# Shaping a minibinder against an acyl carrier protein

Our starting design is a helical minibinder of 80 residues that rests its third and fourth helices against an acyl carrier protein from Anaplasmataceae. Nothing here is measured in a laboratory: every structure and every effect on binding is a computational prediction.

Target sequence: MEGDEARMGANGLSPNGGSSSANVSEDVRATVLEAVVDCLKLKDEQKQSLSGTTNLAKDFNLDSLDFVDLIMSLEERFSIEISDEEAQKLETIDDICKYIEGKSGAA

Starting binder: SNPAEAARMSLEEQLREVDRIAERHIAKARSPEEMYREMLEAALAVKRRFRLVSRRRRKRLFKHLKRRFQEALDALEAAQ

Predicted complex (target, then binder):
């Protein structure tokens, strides 16, 4: 029951309340996007086309080694361990965000 | 198989371990399709072995792994 304050996403005007749930989801997504941009060396144009449904392998021709490098970057940034089986299920930005939220939301 | 021990290895020791992992998986592949599957498995094995290695060092190891698999794939296709 976080109330209306959890709605605020990113109005750009500021008022970051102490709400934890909505801010955690936005923080997770931002960190995931940073990892993707950094690991894949995306240019500004490519960054603007990223969305939750972006398929990393298909949309960026990501080979297996680049994919695993991204997984290790995510493990480092979020201080988690992603099993081989779970890593292989992460195809889109949304898949990654949901997985990480599931891990960190439990805490 | 100890990630902390692997992270303390020198670059040259780590590259030799990556070579061992790569050769083990390359030896299993009989077709390009199998080679791509083994490349994924090798990448996951490197990830497990070197999960505590710095990001910069990790990029060097995966670059080396990719080179080994590209050479193996080229050799396989040339033999067809």

The binder's Ala43, Leu44, Lys47 and Phe62 gather around the target's Val68, while its Met39, Leu65 and Lys66 meet the target's Leu65. Around this nonpolar patch, the binder's lysines and arginines pair with acidic target residues, including Asp63, Glu75 and Asp84. Each mutant is made from the incumbent, the best binder so far, and compared with it.

## 1. Positions 41 and 62

What follows from p.Glu41Arg + p.Phe62Leu? Glu41, in helix 3, has no lasting contact, while Phe62, in helix 4, lies against the target's Val68, Asp69 and Met72.

The modelled interface improves, and both mutations are kept. Arg41 grazes the target's Gln88, and the binder's Leu62 meets target Leu65, Val68 and Met72. A positive charge may suit this acidic target, and leucine may fit the patch more easily, but neither effect is isolated.

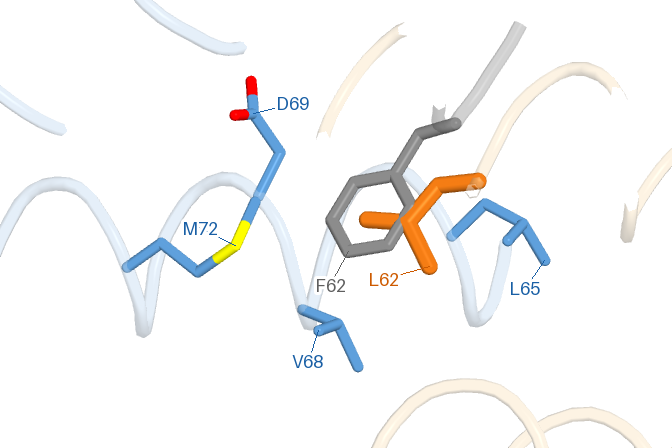
The p.Phe62Leu site beside target Leu65, Val68, Asp69 and Met72, with the old side chain gray, the new one orange and target residues blue. In every panel, a dashed line is a polar contact in that particular model; the text goes by what most predictions agree on, which may be fewer bonds.

## 2. Positions 43 and 58

Ala43, in helix 3, touches the target's Val68, and Arg58, in helix 4, touches its Met72. How does p.Ala43Ser + p.Arg58Tyr fare?

It ranks far lower, and the binder cannot be placed reliably. A hydroxyl beside a nonpolar residue could be costly, as could losing a positive charge.

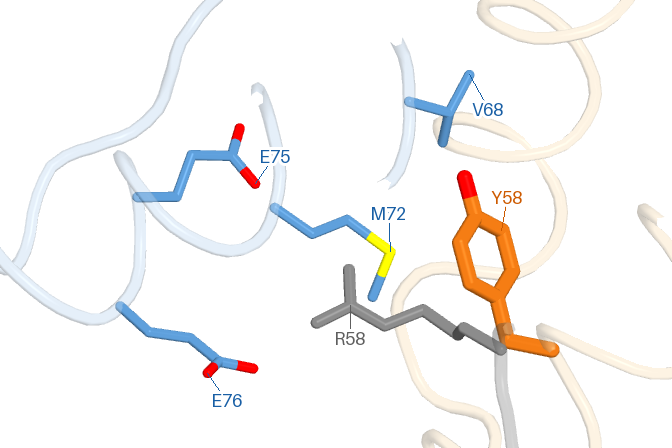
A view of p.Arg58Tyr with target Val68, Met72, Glu75 and Glu76.

## 3. Position 40

What does p.Leu40His do to a helix 3 residue that rests on the target's Ser64 and Phe67?

It is predicted to weaken binding sharply. His40 retains only the Phe67 contact, so its polar ring perhaps gives up leucine's packing without gaining a hydrogen bond in this setting.

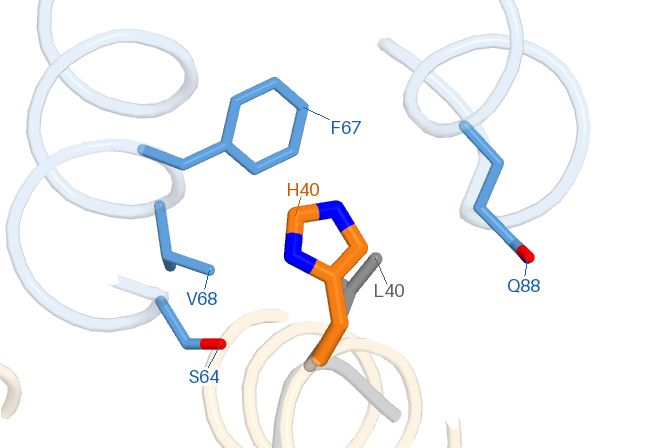
The p.Leu40His site among target Ser64, Phe67, Val68 and Gln88.

## 4. Positions 51 and 62

The binder's Arg51, in a loop, forms a salt bridge with target Glu81, and its Leu62 covers target Leu65, Val68 and Met72. Where does p.Arg51His + p.Leu62Phe land?

Far below the incumbent. His51 merely brushes the target's Met72, Phe62 no longer reaches that residue, and the binder's Lys47 loses its hydrogen bond to the target's Ile82 backbone. Histidine, shorter and mostly uncharged, is probably a poor partner for Glu81, though both mutations may contribute.

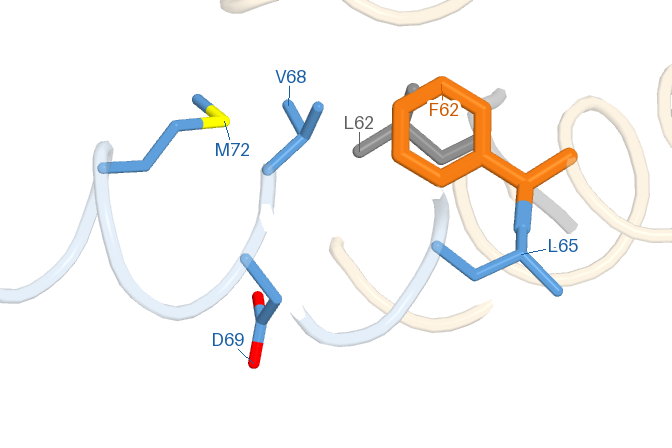
The p.Leu62Phe site facing target Leu65, Val68, Asp69 and Met72.

## 5. Positions 40 and 65

And p.Leu40Ile + p.Leu65Val? Leu40 touches the target's Ser64 and Phe67, while the binder's Leu65, in helix 4, now has no consistent partner.

The pair is predicted to be strongly deleterious, and the binding geometry becomes uncertain. Both new side chains branch close to the backbone, which helices tend to tolerate less well than leucine.

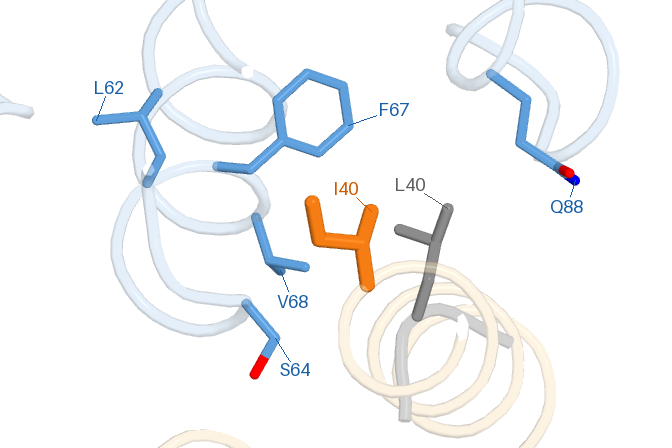
A view of p.Leu40Ile with target Leu62, Ser64, Phe67, Val68 and Gln88.

## 6. Position 39

Met39, in helix 3, now only skims the target's Ser64. What comes of p.Met39Glu?

It is predicted to boost binding and joins the incumbent. Glu39 sits more fully against Ser64. A polar side chain plausibly suits this spot beside a hydroxyl better than methionine does.

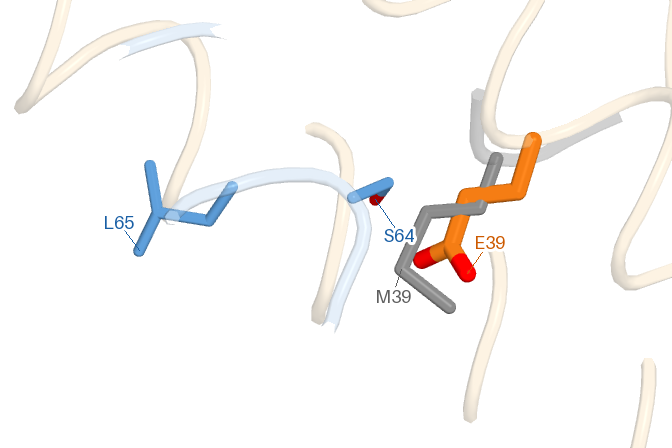
The p.Met39Glu site near target Ser64 and Leu65.

## 7. Position 40

With Glu39 in place, Leu40 touches just the target's Phe67. How does p.Leu40His behave here?

The modelled interface deteriorates. His40 hydrogen-bonds to the backbone of target Leu62 and touches Asp63, Ser64 and Phe67, while Glu39 gains a hydrogen bond to Ser64. However, the binder's Lys47 loses its Ile82 backbone bond and its Arg55 loses a salt bridge to target Asp69. Those losses may outweigh the local gains.

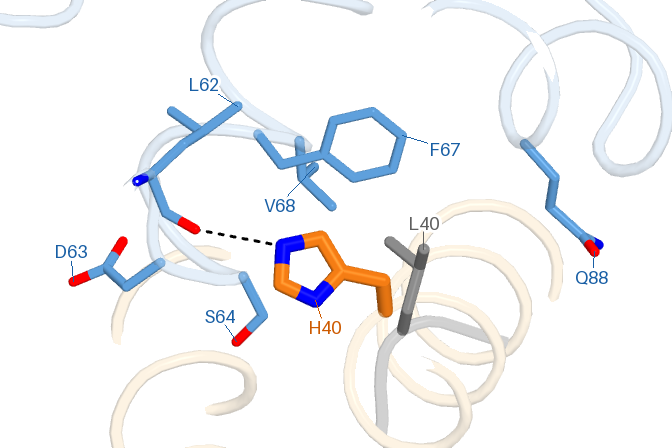
The p.Leu40His site with target Leu62, Asp63, Ser64 and Phe67.

## 8. Positions 40 and 48

Leu40 still rests on the target's Phe67, and Arg48, further along helix 3, pairs with its Asp84. What about p.Leu40His + p.Arg48Trp?

This mutant ranks higher and becomes the incumbent. Trp48 spreads over the target's Glu81, Ile82, Ser83 and Asp84. His40 and the binder's Tyr36 both hydrogen-bond to the backbone of target Leu62, and Glu39 bonds to target Ser64.

Only Trp48 separates this mutant from the previous one, so it makes the difference when His40 is present. Its broad ring may anchor the helix better than one exposed salt bridge.

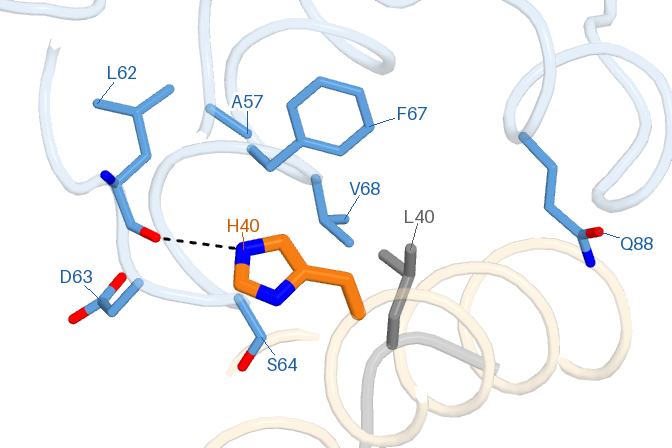
A view of p.Leu40His with target Ala57, Leu62, Asp63 and Ser64.

## 9. Positions 40 and 44

What happens with p.His40Asn + p.Leu44Phe? His40 holds the target's Leu62 backbone, and Leu44, in helix 3, nestles among target Phe67, Asp84, Ala87 and Gln88.

The mutant is predicted to diminish binding greatly, with no dependable docked arrangement. Phenylalanine may crowd that niche, or asparagine may fail to reach histidine's partner.

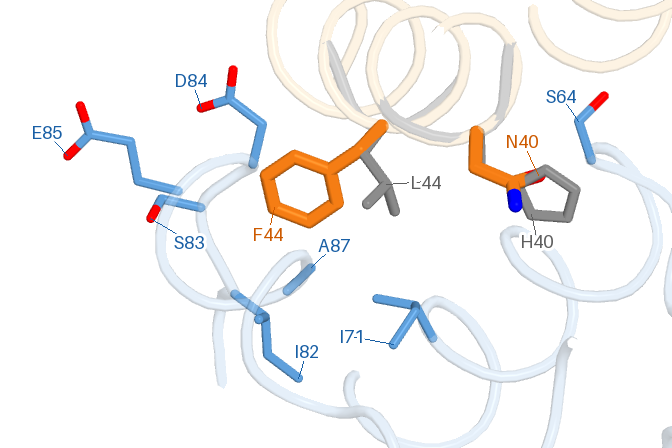
The p.His40Asn + p.Leu44Phe mutant overlaid on the incumbent's pose, with target Ser64, Ile71, Ile82, Asp84 and Ala87.

## 10. Position 66

Lys66, in helix 4, lies along the target's Leu65 and forms a salt bridge with its Asp63. What is the effect of p.Lys66Phe?

The modelled interface deteriorates markedly. Phe66 touches target Ser64 and Leu65 but cannot pair with Asp63, and the binder's Glu39 and His40 lose their original hydrogen bonds. The lysine's charge probably helps position this whole edge.

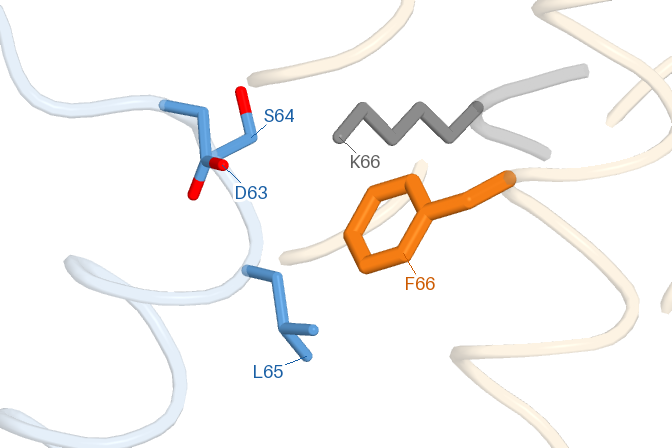
The p.Lys66Phe site beside target Asp63, Ser64 and Leu65.

## 11. Positions 62 and 63

How about p.Leu62Phe + p.Lys63Arg, neighbours in helix 4? The binder's Leu62 contacts target Leu65 and Val68, and Lys63 scarcely reaches that same Leu65.

The mutant ranks much lower. Phe62 keeps both partners, Arg63 finds no stable one, and the binder's Lys59 loses its salt bridge to target Asp69. These small shifts do not readily explain so large a drop.

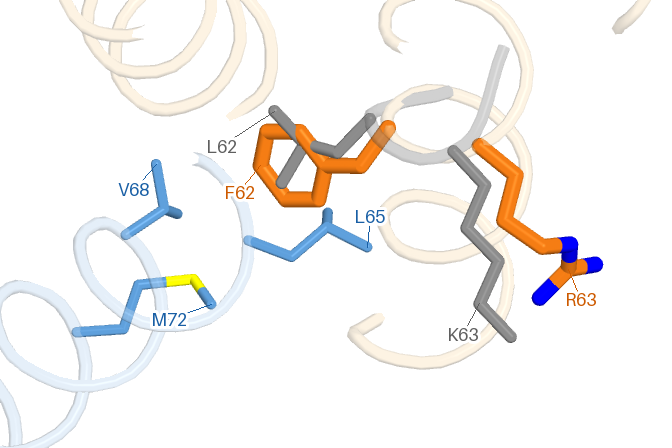
A view of p.Leu62Phe + p.Lys63Arg with target Leu65, Val68 and Met72.

## 12. Positions 40 and 47

His40 bonds to the target's Leu62 backbone. Lys47, in helix 3, crosses target Val68, Ile71 and Met72, pairs with Glu75 and bonds to the Ile82 backbone. What does p.His40Leu + p.Lys47Met bring?

It is predicted to weaken binding. Leu40 rests on target Ser64 and Phe67. Met47 preserves the nonpolar contacts but neither polar one, and the binder's Arg51 parts from target Glu81. Lysine's charged tip likely matters, although the His40 bond disappears too.

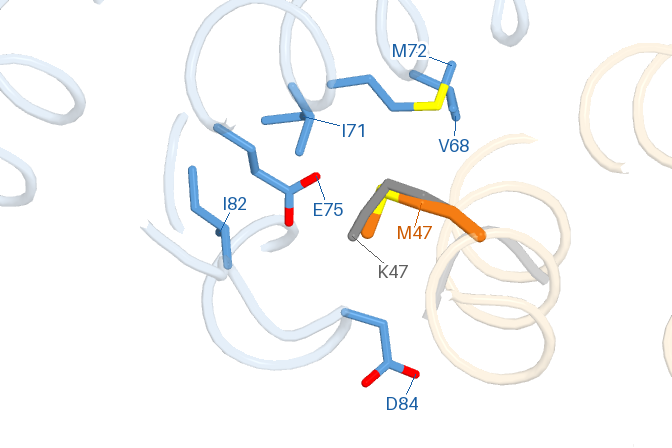
The p.Lys47Met site among target Val68, Ile71, Met72, Glu75 and Ile82.

## 13. Positions 36 and 44

Where does p.Tyr36Phe + p.Leu44Met leave us? Tyr36, in helix 3, hydrogen-bonds to the backbone at target Ala57 and Leu62, and Leu44 sits among target Phe67, Asp84, Ala87 and Gln88.

The pair is predicted to be highly deleterious. Phe36, lacking the hydroxyl, loses its hold, while Met44 trades Ala87 and Gln88 for target Val68. Either the missing bonds or the altered packing could be responsible.

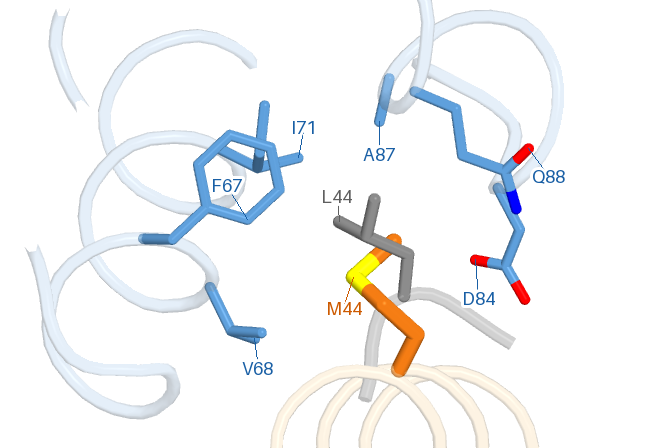
A view of p.Leu44Met with target Phe67, Val68, Asp84, Ala87 and Gln88.

## 14. Positions 55 and 62

In helix 4, the binder's Arg55 pairs with target Glu76, and its Leu62 touches target Leu65 and Val68. What results from p.Arg55Glu + p.Leu62Phe?

The change is predicted to be roughly neutral, and the incumbent stays. Glu55 has no regular partner, Phe62 keeps leucine's contacts, and the bridge from binder Lys59 to target Asp69 disappears. Unless the mutations offset each other, these bridges seem dispensable, and Phe62 alone is unlikely to explain the earlier drops.

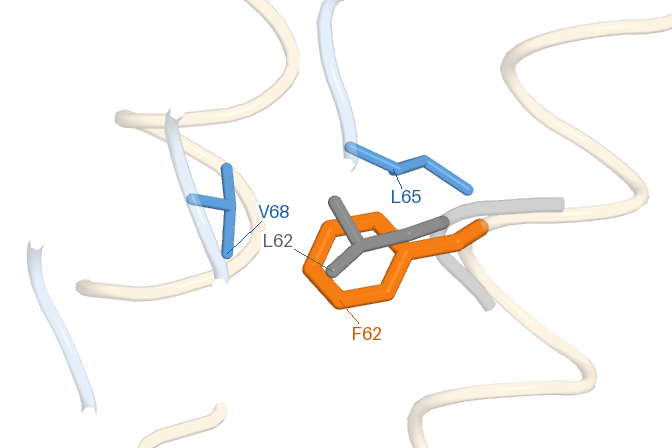
The p.Leu62Phe site against target Leu65 and Val68.

## 15. Positions 44 and 48

What of p.Leu44Met + p.Trp48Arg? Leu44 occupies its niche by the target's Phe67 and Ala87, and Trp48 covers target Glu81 through Asp84.

This mutant ranks far lower and has no trustworthy placement on the target. That fits the earlier advantage of tryptophan over arginine alongside His40, though Met44 may add to the cost.

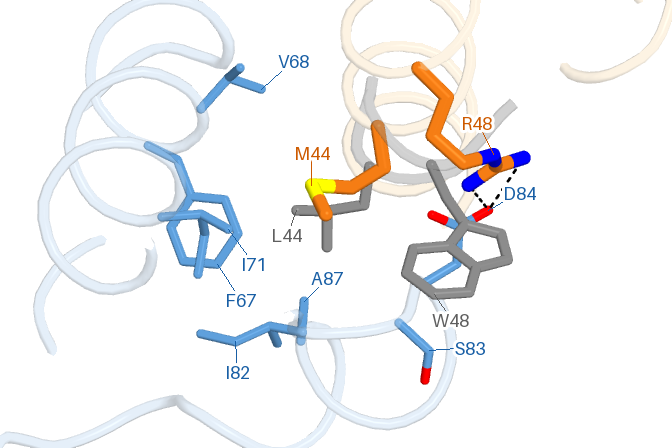
A view of p.Leu44Met + p.Trp48Arg with target Phe67, Ile82, Ser83, Asp84 and Ala87.

## 16. Position 41

Arg41, in helix 3, leans on the target's Gln88. What does p.Arg41Lys change?

Very little: it ranks about level, and the incumbent remains. Lys41 keeps the Gln88 contact, suggesting that either long, positive side chain will serve.

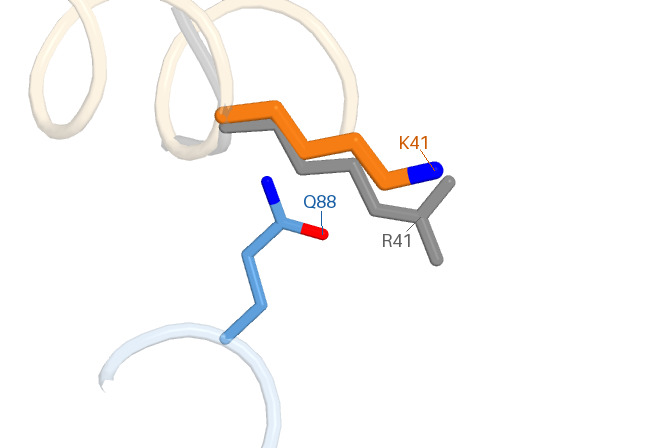
The p.Arg41Lys site next to target Gln88.

## What this target wants

The best design is mutant 8, carrying p.Met39Glu + p.Leu40His + p.Glu41Arg + p.Arg48Trp + p.Phe62Leu. It ranks far higher than the start, and its interface is predicted with confidence.

Final binder: SNPAEAARMSLEEQLREVDRIAERHIAKARSPEEMYREEHRAALAVKWRFRLVSRRRRKRLLKHLKRRFQEALDALEAAQ

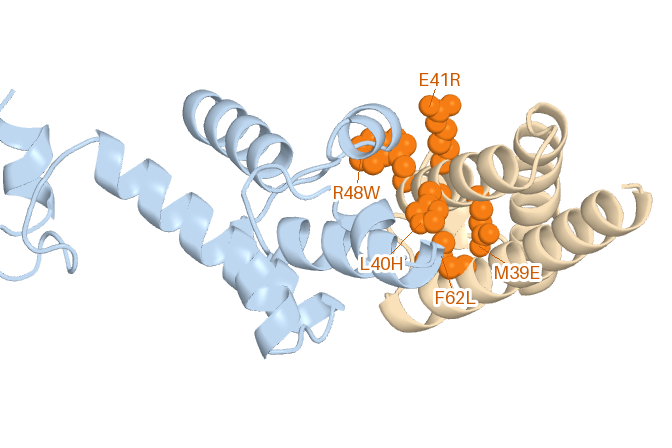
The whole final complex, with the target pale blue, the binder pale orange and side chains that differ from the start as orange spheres.

The predictions favor a nonpolar centre with polar anchors around it. In the centre, binder Leu44 fits beside target Phe67 and Ala87, and binder Leu62 covers target Leu65 and Val68, where phenylalanine is sometimes tolerated. Lysines at binder positions 47 and 66 offer both a packing chain and a charge for target Glu75 and Asp63, respectively.

At one end of helix 3, the predictions favor polar Tyr36, Glu39 and His40 facing the target's Ala57 to Ser64 stretch. At the other, they favor a broad Trp48 over target Glu81 to Asp84, with Arg51 pairing with Glu81. Binder position 41 accepts arginine or lysine, and the salt bridges from binder positions 55 and 59 appear less important.

The clearest things to avoid are His40 without Trp48 and an aromatic ring in place of Lys66. Replacing the binder's Tyr36, Ala43, Leu44, Lys47, Arg51 or Arg58 also looks risky, though that evidence comes only from paired mutations.